A helical minibinder against ribosome-binding factor A

Target, bacterial ribosome-binding factor A: MSIRTERVASVIKERIGEILIHDYSDPSNGFITVTDVKMTPDLKIAKVYFSVFGNEIVQSKAMKMLEGGKQHIRGMVASSVRLKFAPALQFFLDHTLEEADRINRLINKIHENDNKPSDDSE

Starting binder, 88 residues: MRAFKRALEEFERAGALSSRLRRSFRRILDRVGIVGSPLEELQTLIEIASLIQRLAERKGLEDRPRIQRLYDKMGDIIEQQKRVYASQ

This is the structural model for those sequences.
Amino acid sequence: MSIRTERVASVIKERIGEILIHDYSDPSNGFITVTDVKMTPDLKIAKVYFSVFGNEIVQSKAMKMLEGGKQHIRGMVASSVRLKFAPALQFFLDHTLEEADRINRLINKIHENDNKPSDDSE
Amino acid sequence: MRAFKRALEEFERAGALSSRLRRSFRRILDRVGIVGSPLEELQTLIEIASLIQRLAERKGLEDRPRIQRLYDKMGDIIEQQKRVYASQ
């Protein structure tokens, strides 16, 4: 949870988000977006969480499609970050199925600069 | 963005979305339209569509023709937004 790992994760999230939209999201593949990226402290692994919208066929094959493109995606990410070695990518389907949790994450993403005085301290 | 917000109302009428969730999603879309980048707008649309699809599945509504037509509408709206994003 260092500032450096959070900064690297943010850059990777933006870049992979662009890649998934441009290269992997269309009617035949489904619409795929990055919901979160978490780096290991040594910056060697980027854990990429994604979600999919589309018919049952594309839902069932999305992970296999991303795993097949993993090295291509890693290469494109490597050109966007200034690390000695490009991090390995691990893809995870976002398993947050509880609507409250996903809605709260969406709300918090939009309000991330908001200083909430009514956190647990209320 | 307006077409997607209207689709939220249709999902509510079809039983896939509560009024509270529809209003919450609408508020999220309003905010990202003001402060978000074009990429963030597109990602938000996709994430909300994915959530609605999961909610409809959990309620057993996914096989209803009305729900499938609404999925097609969301897909069309997202694809159109993607073209706008790609044209920069």

The site on the target centered on strands carrying F31 and F53, flanked by a helix bearing I21 and H22 and another bearing I103, L106, I107 and I110. Binder helices 3 and 4 covered the strands and the I21 region, while helix 2 lay against target I103 to I110.

All structures and binding effects described here were computed, not measured. Each round made swaps in the incumbent, the best design so far, and was judged against it.

Round 1, L21S, ranked lower. In binder helix 2, leucine had rested on target I103, whereas serine only grazed target I107. The pose shifted and helix 3 lost contacts with target E99, R102 and L106, suggesting that the nonpolar side chain had helped seat the binder.

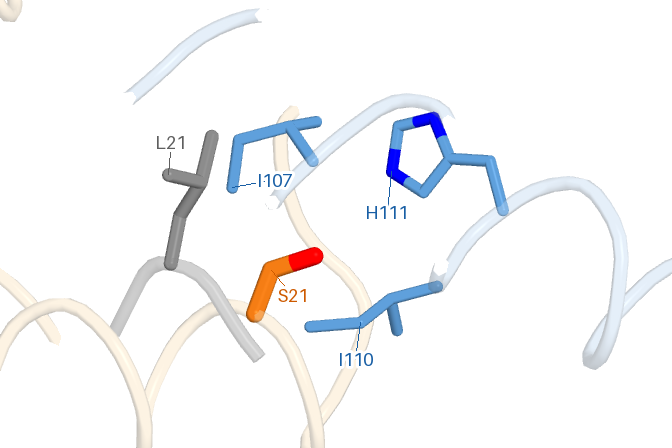
L21S near target I107, I110 and H111, with the old binder overlaid on the new pose (old side chain gray, new orange, target blue). These views use one predicted model apiece and draw its polar contacts as dashes; the text counts only contacts that most of the models share.

Round 2 combined R31Y, A49I, R54P and A86E, for a large predicted loss. Binder R31 had met target I110, and A49 target F53, but the variant could not be placed reliably. Proline may have disrupted helix 3, although its effect was not isolated.

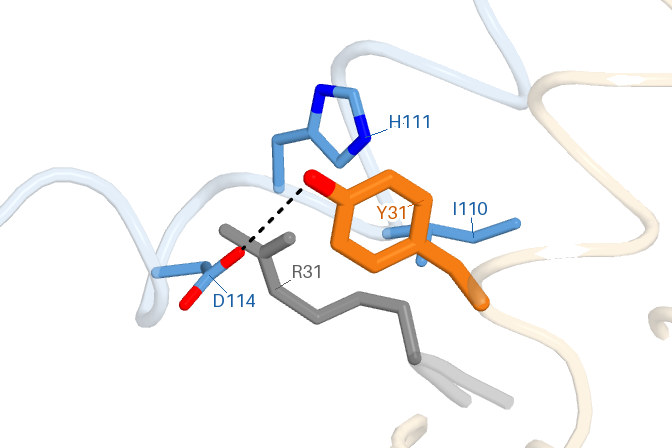
R31Y near target I110, H111 and D114.

In round 3, L42M, L51Q, K82H and Y85R ranked far lower. The original side chains had touched target I21, R102 and H22, and binder K82 had hydrogen-bonded to the backbone of target S25. No dependable pose remained to show which change mattered.

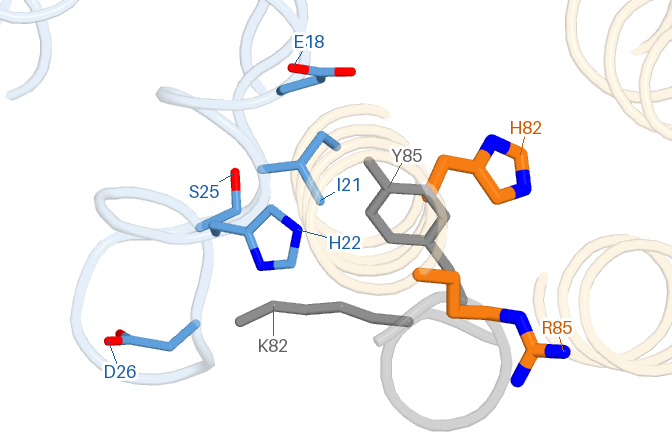
K82H and Y85R, overlaid on the earlier pose, near target I21, H22 and S25.

L39Q, I46S, R58V and E79V, in round 4, were predicted to be highly deleterious. Binder I46 had nestled among target I21, F31 and T33, a largely nonpolar patch that a small, polar serine would probably cover poorly. The variant's own placement was uncertain.

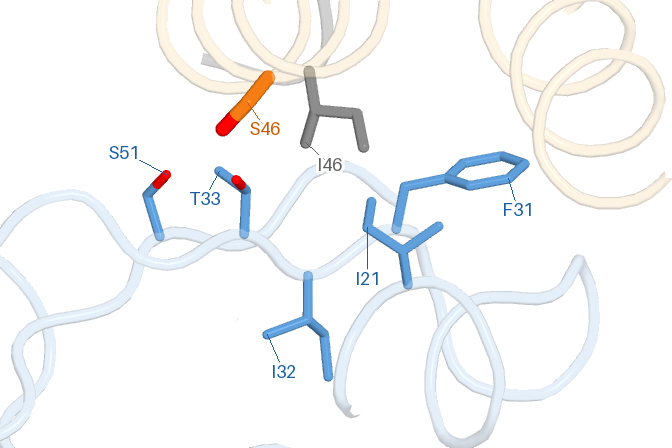
I46S, overlaid on the earlier pose, near target I21, F31 and T33.

Round 5 brought L55D, E57A, E79K and K82G, together predicted to be neutral and not kept. Binder positions 55 and 82 let go of the target, position 57 shed a like-charge pairing with target E56, and K79 reached target P27 as well as F31. Binder S50 also lost its hydrogen bond. Either these interactions mattered little or the changes offset one another.

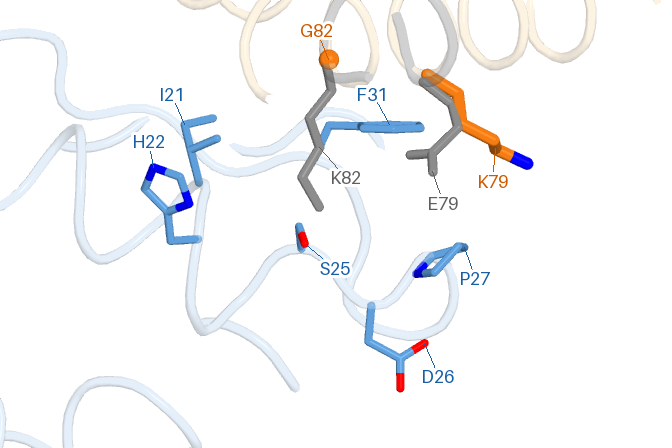
E79K and K82G near target S25, P27 and F31.

Round 6, with Q43M, I46R and L55H, was predicted to impair binding severely. No credible pose emerged. Arginine would put a charge where binder I46 had met target I21 and F31, a plausible cost that could not be separated from the other swaps.

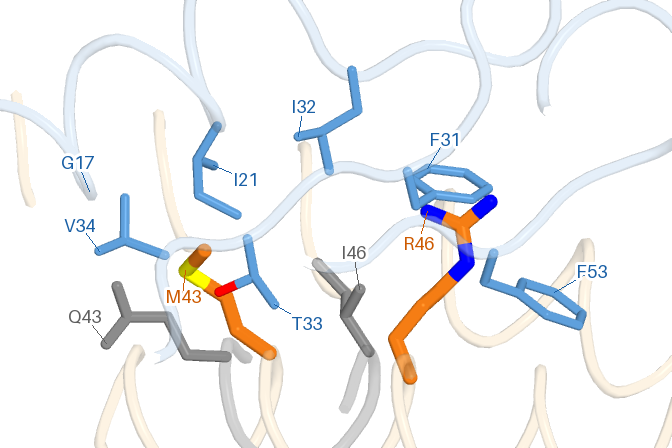
I46R and Q43M, overlaid on the earlier pose, near target I21, F31 and T33.

L42V, I48V, S50F and R58V ranked far lower in round 7. Binder S50 had sat close enough to hydrogen-bond to the backbone of target V52, so phenylalanine may have been too bulky there. Without a reliable pose, this remained conjecture.

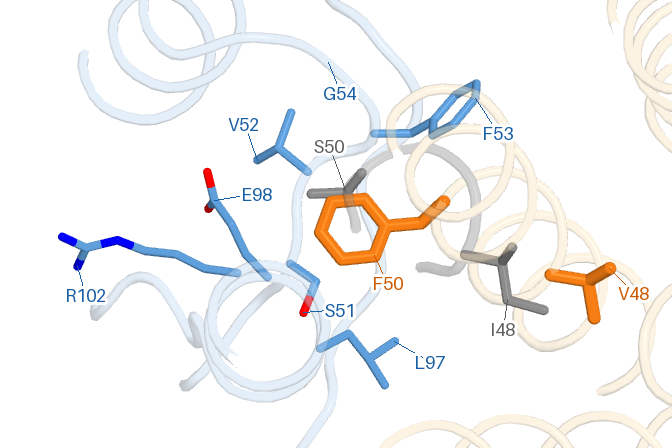
S50F and I48V near target V52, F53 and R102.

Round 8 introduced L39A, L42G, E47M and M74W, predicted to be very damaging. Binder L39 and L42 had leaned on target E18 and I21, respectively. Shortening both removed packing surface, and glycine may have loosened helix 3, but the new contacts could not be established.

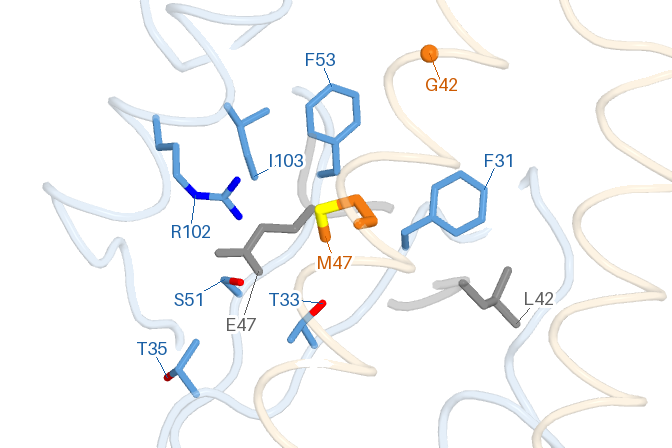
E47M and L42G near target F31, T33 and T35.

In round 9, E57R was predicted to be tolerated, and the starting design remained the incumbent. Glutamate had lain near the like charge of target E56, while arginine merely brushed target Q59. Any repulsion at this spot apparently cost little.

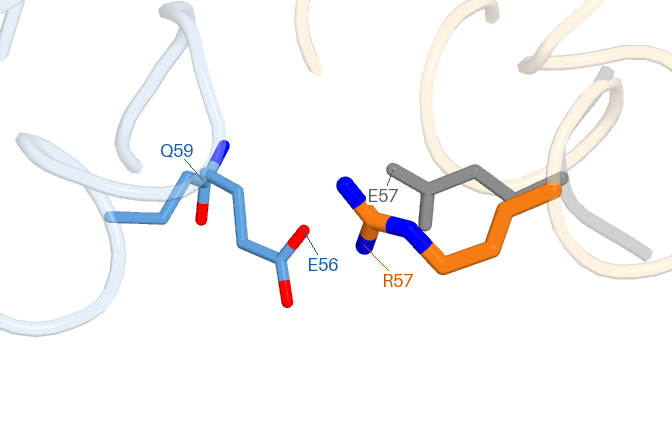
E57R near target E56 and Q59.

Round 10 made E47L, M74F and A86L, a predicted gain that became the incumbent. Binder L47 kept contact with target L106 but not T35, F74 took over from methionine on target F53, and L86 settled against target H22, which alanine had hardly reached. Binder Y85 gained a hydrogen bond to target H22, while S50 traded its own for packing on target F53. Fuller nonpolar coverage probably helped, though no single swap could be credited.

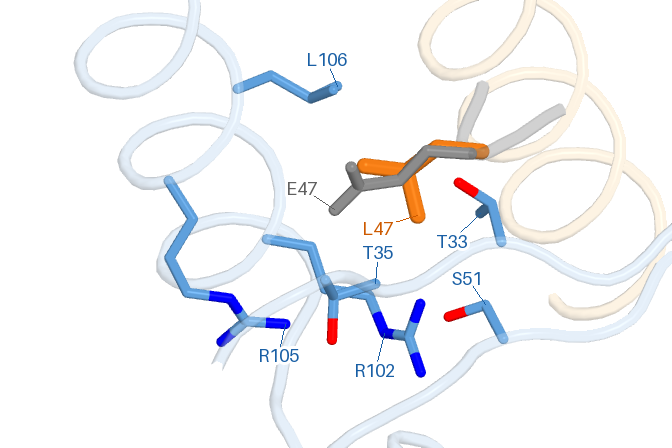
E47L near target T35, R102 and L106.

S50E, R54E and Y85W, in round 11, ranked far lower. Both glutamates formed salt bridges with target R102, and tryptophan spread over target E18, I21 and H22. However, binder position 50 left target F53, and hydrogen bonds to target H95 and H22 disappeared. The new charge pairs may not have repaid those losses and the cost of stripping water from carboxylates.

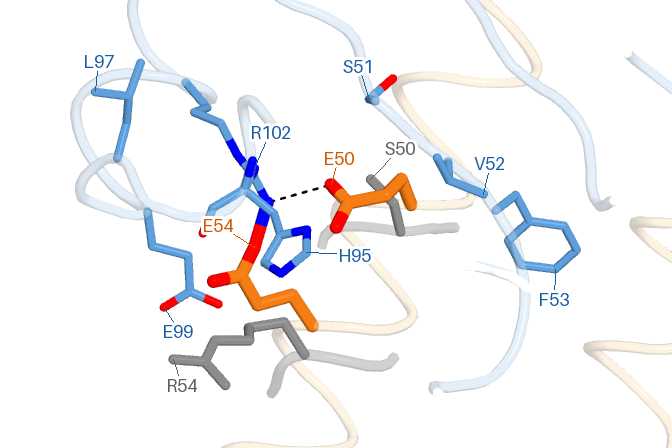
S50E and R54E near target F53, H95 and R102.

Round 12, E79Q, was predicted to be neutral and was set aside. Glutamine in helix 4 retained contact with target F31 and added P27, so a negative charge seemed unnecessary there.

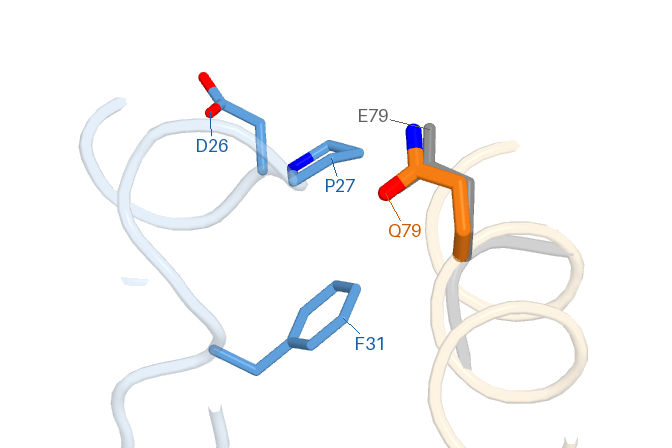
E79Q near target P27 and F31.

In round 13, I28W, L47D, L51D and Q53H produced a large predicted loss. Binder L47 and L51 had lain against target L106 and R102, and I28 against target I107. Short, charged aspartates would be poor substitutes for leucine packing, but no trustworthy pose was available to support that reading.

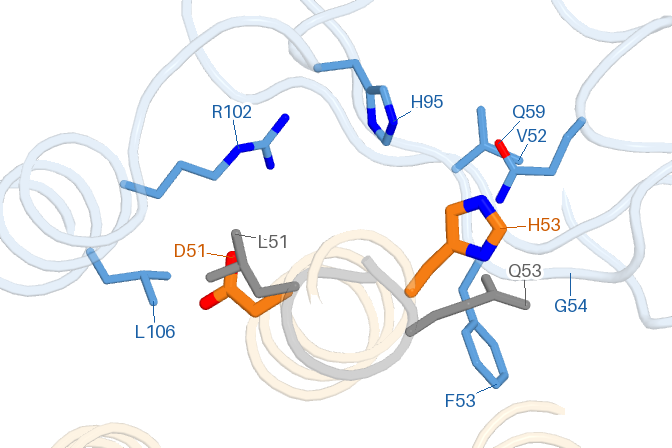
Q53H and L51D, overlaid on the earlier pose, near target F53, G54 and R102.

Q53E, alone in round 14, was predicted to improve binding and was carried forward. Like glutamine, glutamate touched target F53 and hydrogen-bonded to the backbone of target G54, but it also packed against that glycine. Neighboring binder R54 gained hydrogen bonds to the backbone of target V52 and G54. A carboxylate is a strong acceptor for backbone amides, which may have seated this turn of helix 3 more firmly.

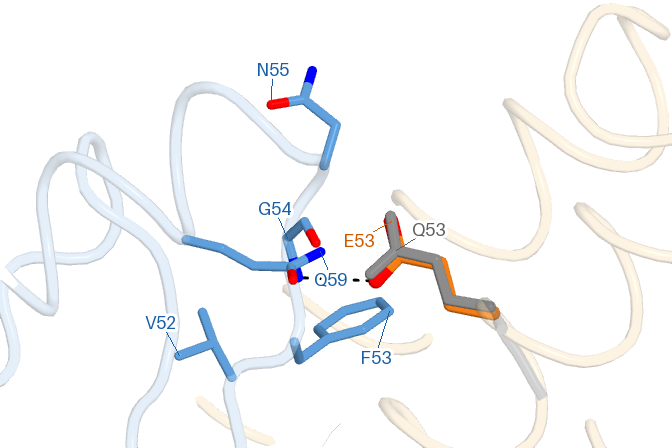
Q53E near target V52, F53 and G54.

Round 15, R31K, ranked level with the incumbent and was not adopted. Lysine preserved the salt bridge to target D114 but lost arginine's packing on target I110, evidently at little cost.

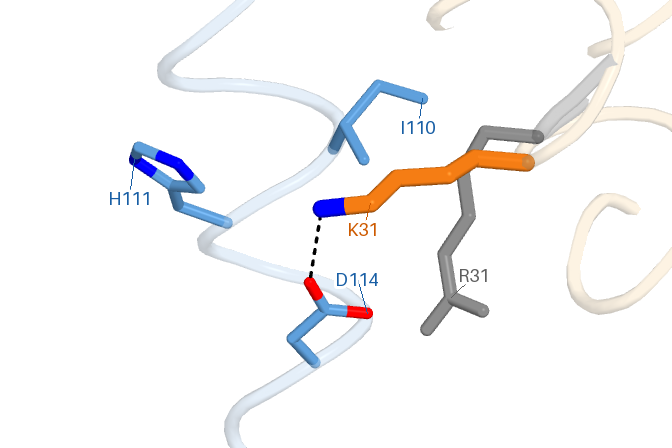
R31K near target I110 and D114.

Round 16 joined R27L, R31K, S50A and L51V, a set predicted to be advantageous that became the incumbent. Binder A50 stayed on target F53, V51 met target E99 instead of R102, and K31 touched target I110 without the salt bridge. Binder L27 made no lasting contact, though S24 now reached target I107. Alanine favors helices and may have suited the aromatic surface better than serine, but it was not tested alone.

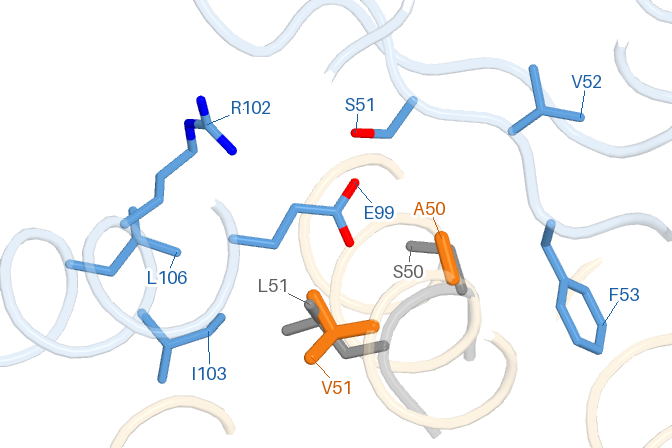
S50A and L51V near target F53, E99 and R102.

L47A, I78V and Y85M were predicted to be strongly deleterious in round 17. Binder L47 had covered target I103, I78 had bridged target F31 and F53, and Y85 had lain across target I21 and H22. Shrinking all three probably thinned packing throughout the site, and the variant found no convincing pose.

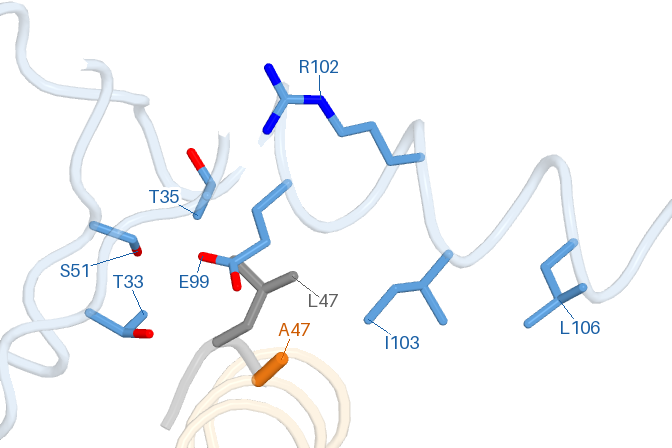
L47A near target T33, I103 and L106.

Round 18, comprising K31R, L39I, A50S and E53Q, ranked lower. Binder R31 still met target I110, but I39 lost target G17, and Q53 kept its hydrogen bond to target G54 without the packing. Serine hydrogen-bonded to target E99 and the V52 backbone, so added hydrogen bonds did not ensure a predicted gain.

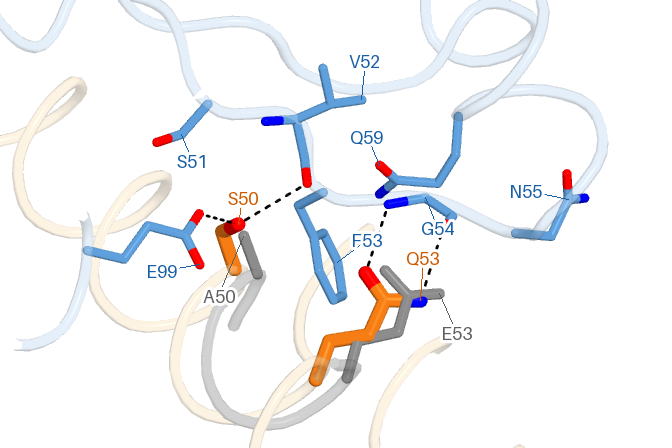
E53Q and A50S near target V52, G54 and E99.

In round 19, K31R, A50S, E53Q and L86A ranked far lower. Binder S50 and Q53 maintained the contacts at their positions, but A86 lost target I21 and H22, and R31 left target I110. Comparison with round 18 suggested that the reach of binder L86 mattered, although the variants also differed at position 39.

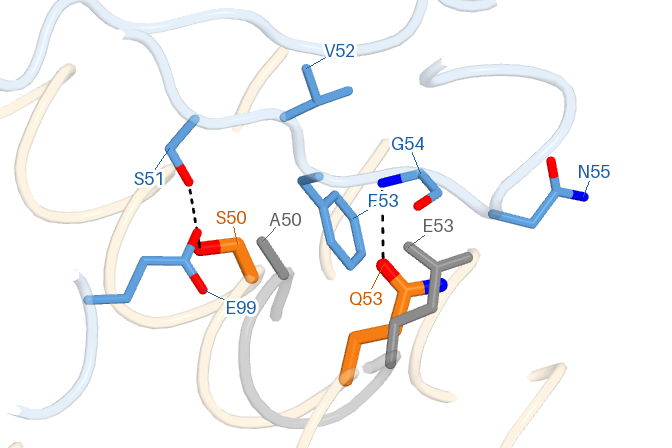
E53Q and A50S near target F53, G54 and E99.

The best design came from round 16 and ranked far higher than the start, with a confidently predicted interface. It carried R27L, R31K, E47L, S50A, L51V, Q53E, M74F and A86L.

Final binder: MRAFKRALEEFERAGALSSRLRRSFRLILDKVGIVGSPLEELQTLILIAAVIERLAERKGLEDRPRIQRLYDKFGDIIEQQKRVYLSQ

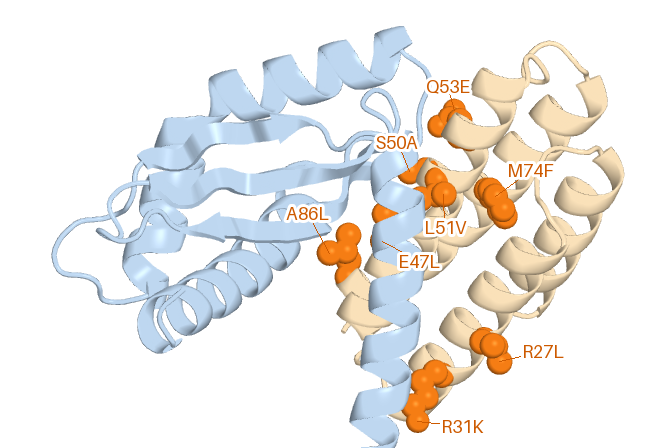
The final complex, with the target pale blue, the binder pale orange and side chains changed from the start as orange spheres.

Overall, the predictions favored a broad, mostly nonpolar binder face. I46, A49, A50, Y71, F74 and I78 covered the target's F31 and F53 surface; L42, Y85 and L86 covered its I21 and H22 patch; and F25, I28 and L47 met its helix from I103 to I110. Much of this support came from grouped swaps. Single swaps favored leucine over serine at binder position 21 and glutamate over glutamine at 53, where it joined binder R54 in hydrogen bonding to the target backbone. Binder positions 31, 57 and 79 tolerated other polar residues.

The predictions disfavored combinations that put polar or charged residues at binder position 46, bulky or acidic ones at 50, aspartate at 47 and 51, or proline or glycine within helix 3, as well as those that trimmed the large side chains at 42, 47, 78, 85 or 86. Extra salt bridges and hydrogen bonds were no dependable substitute for that packing.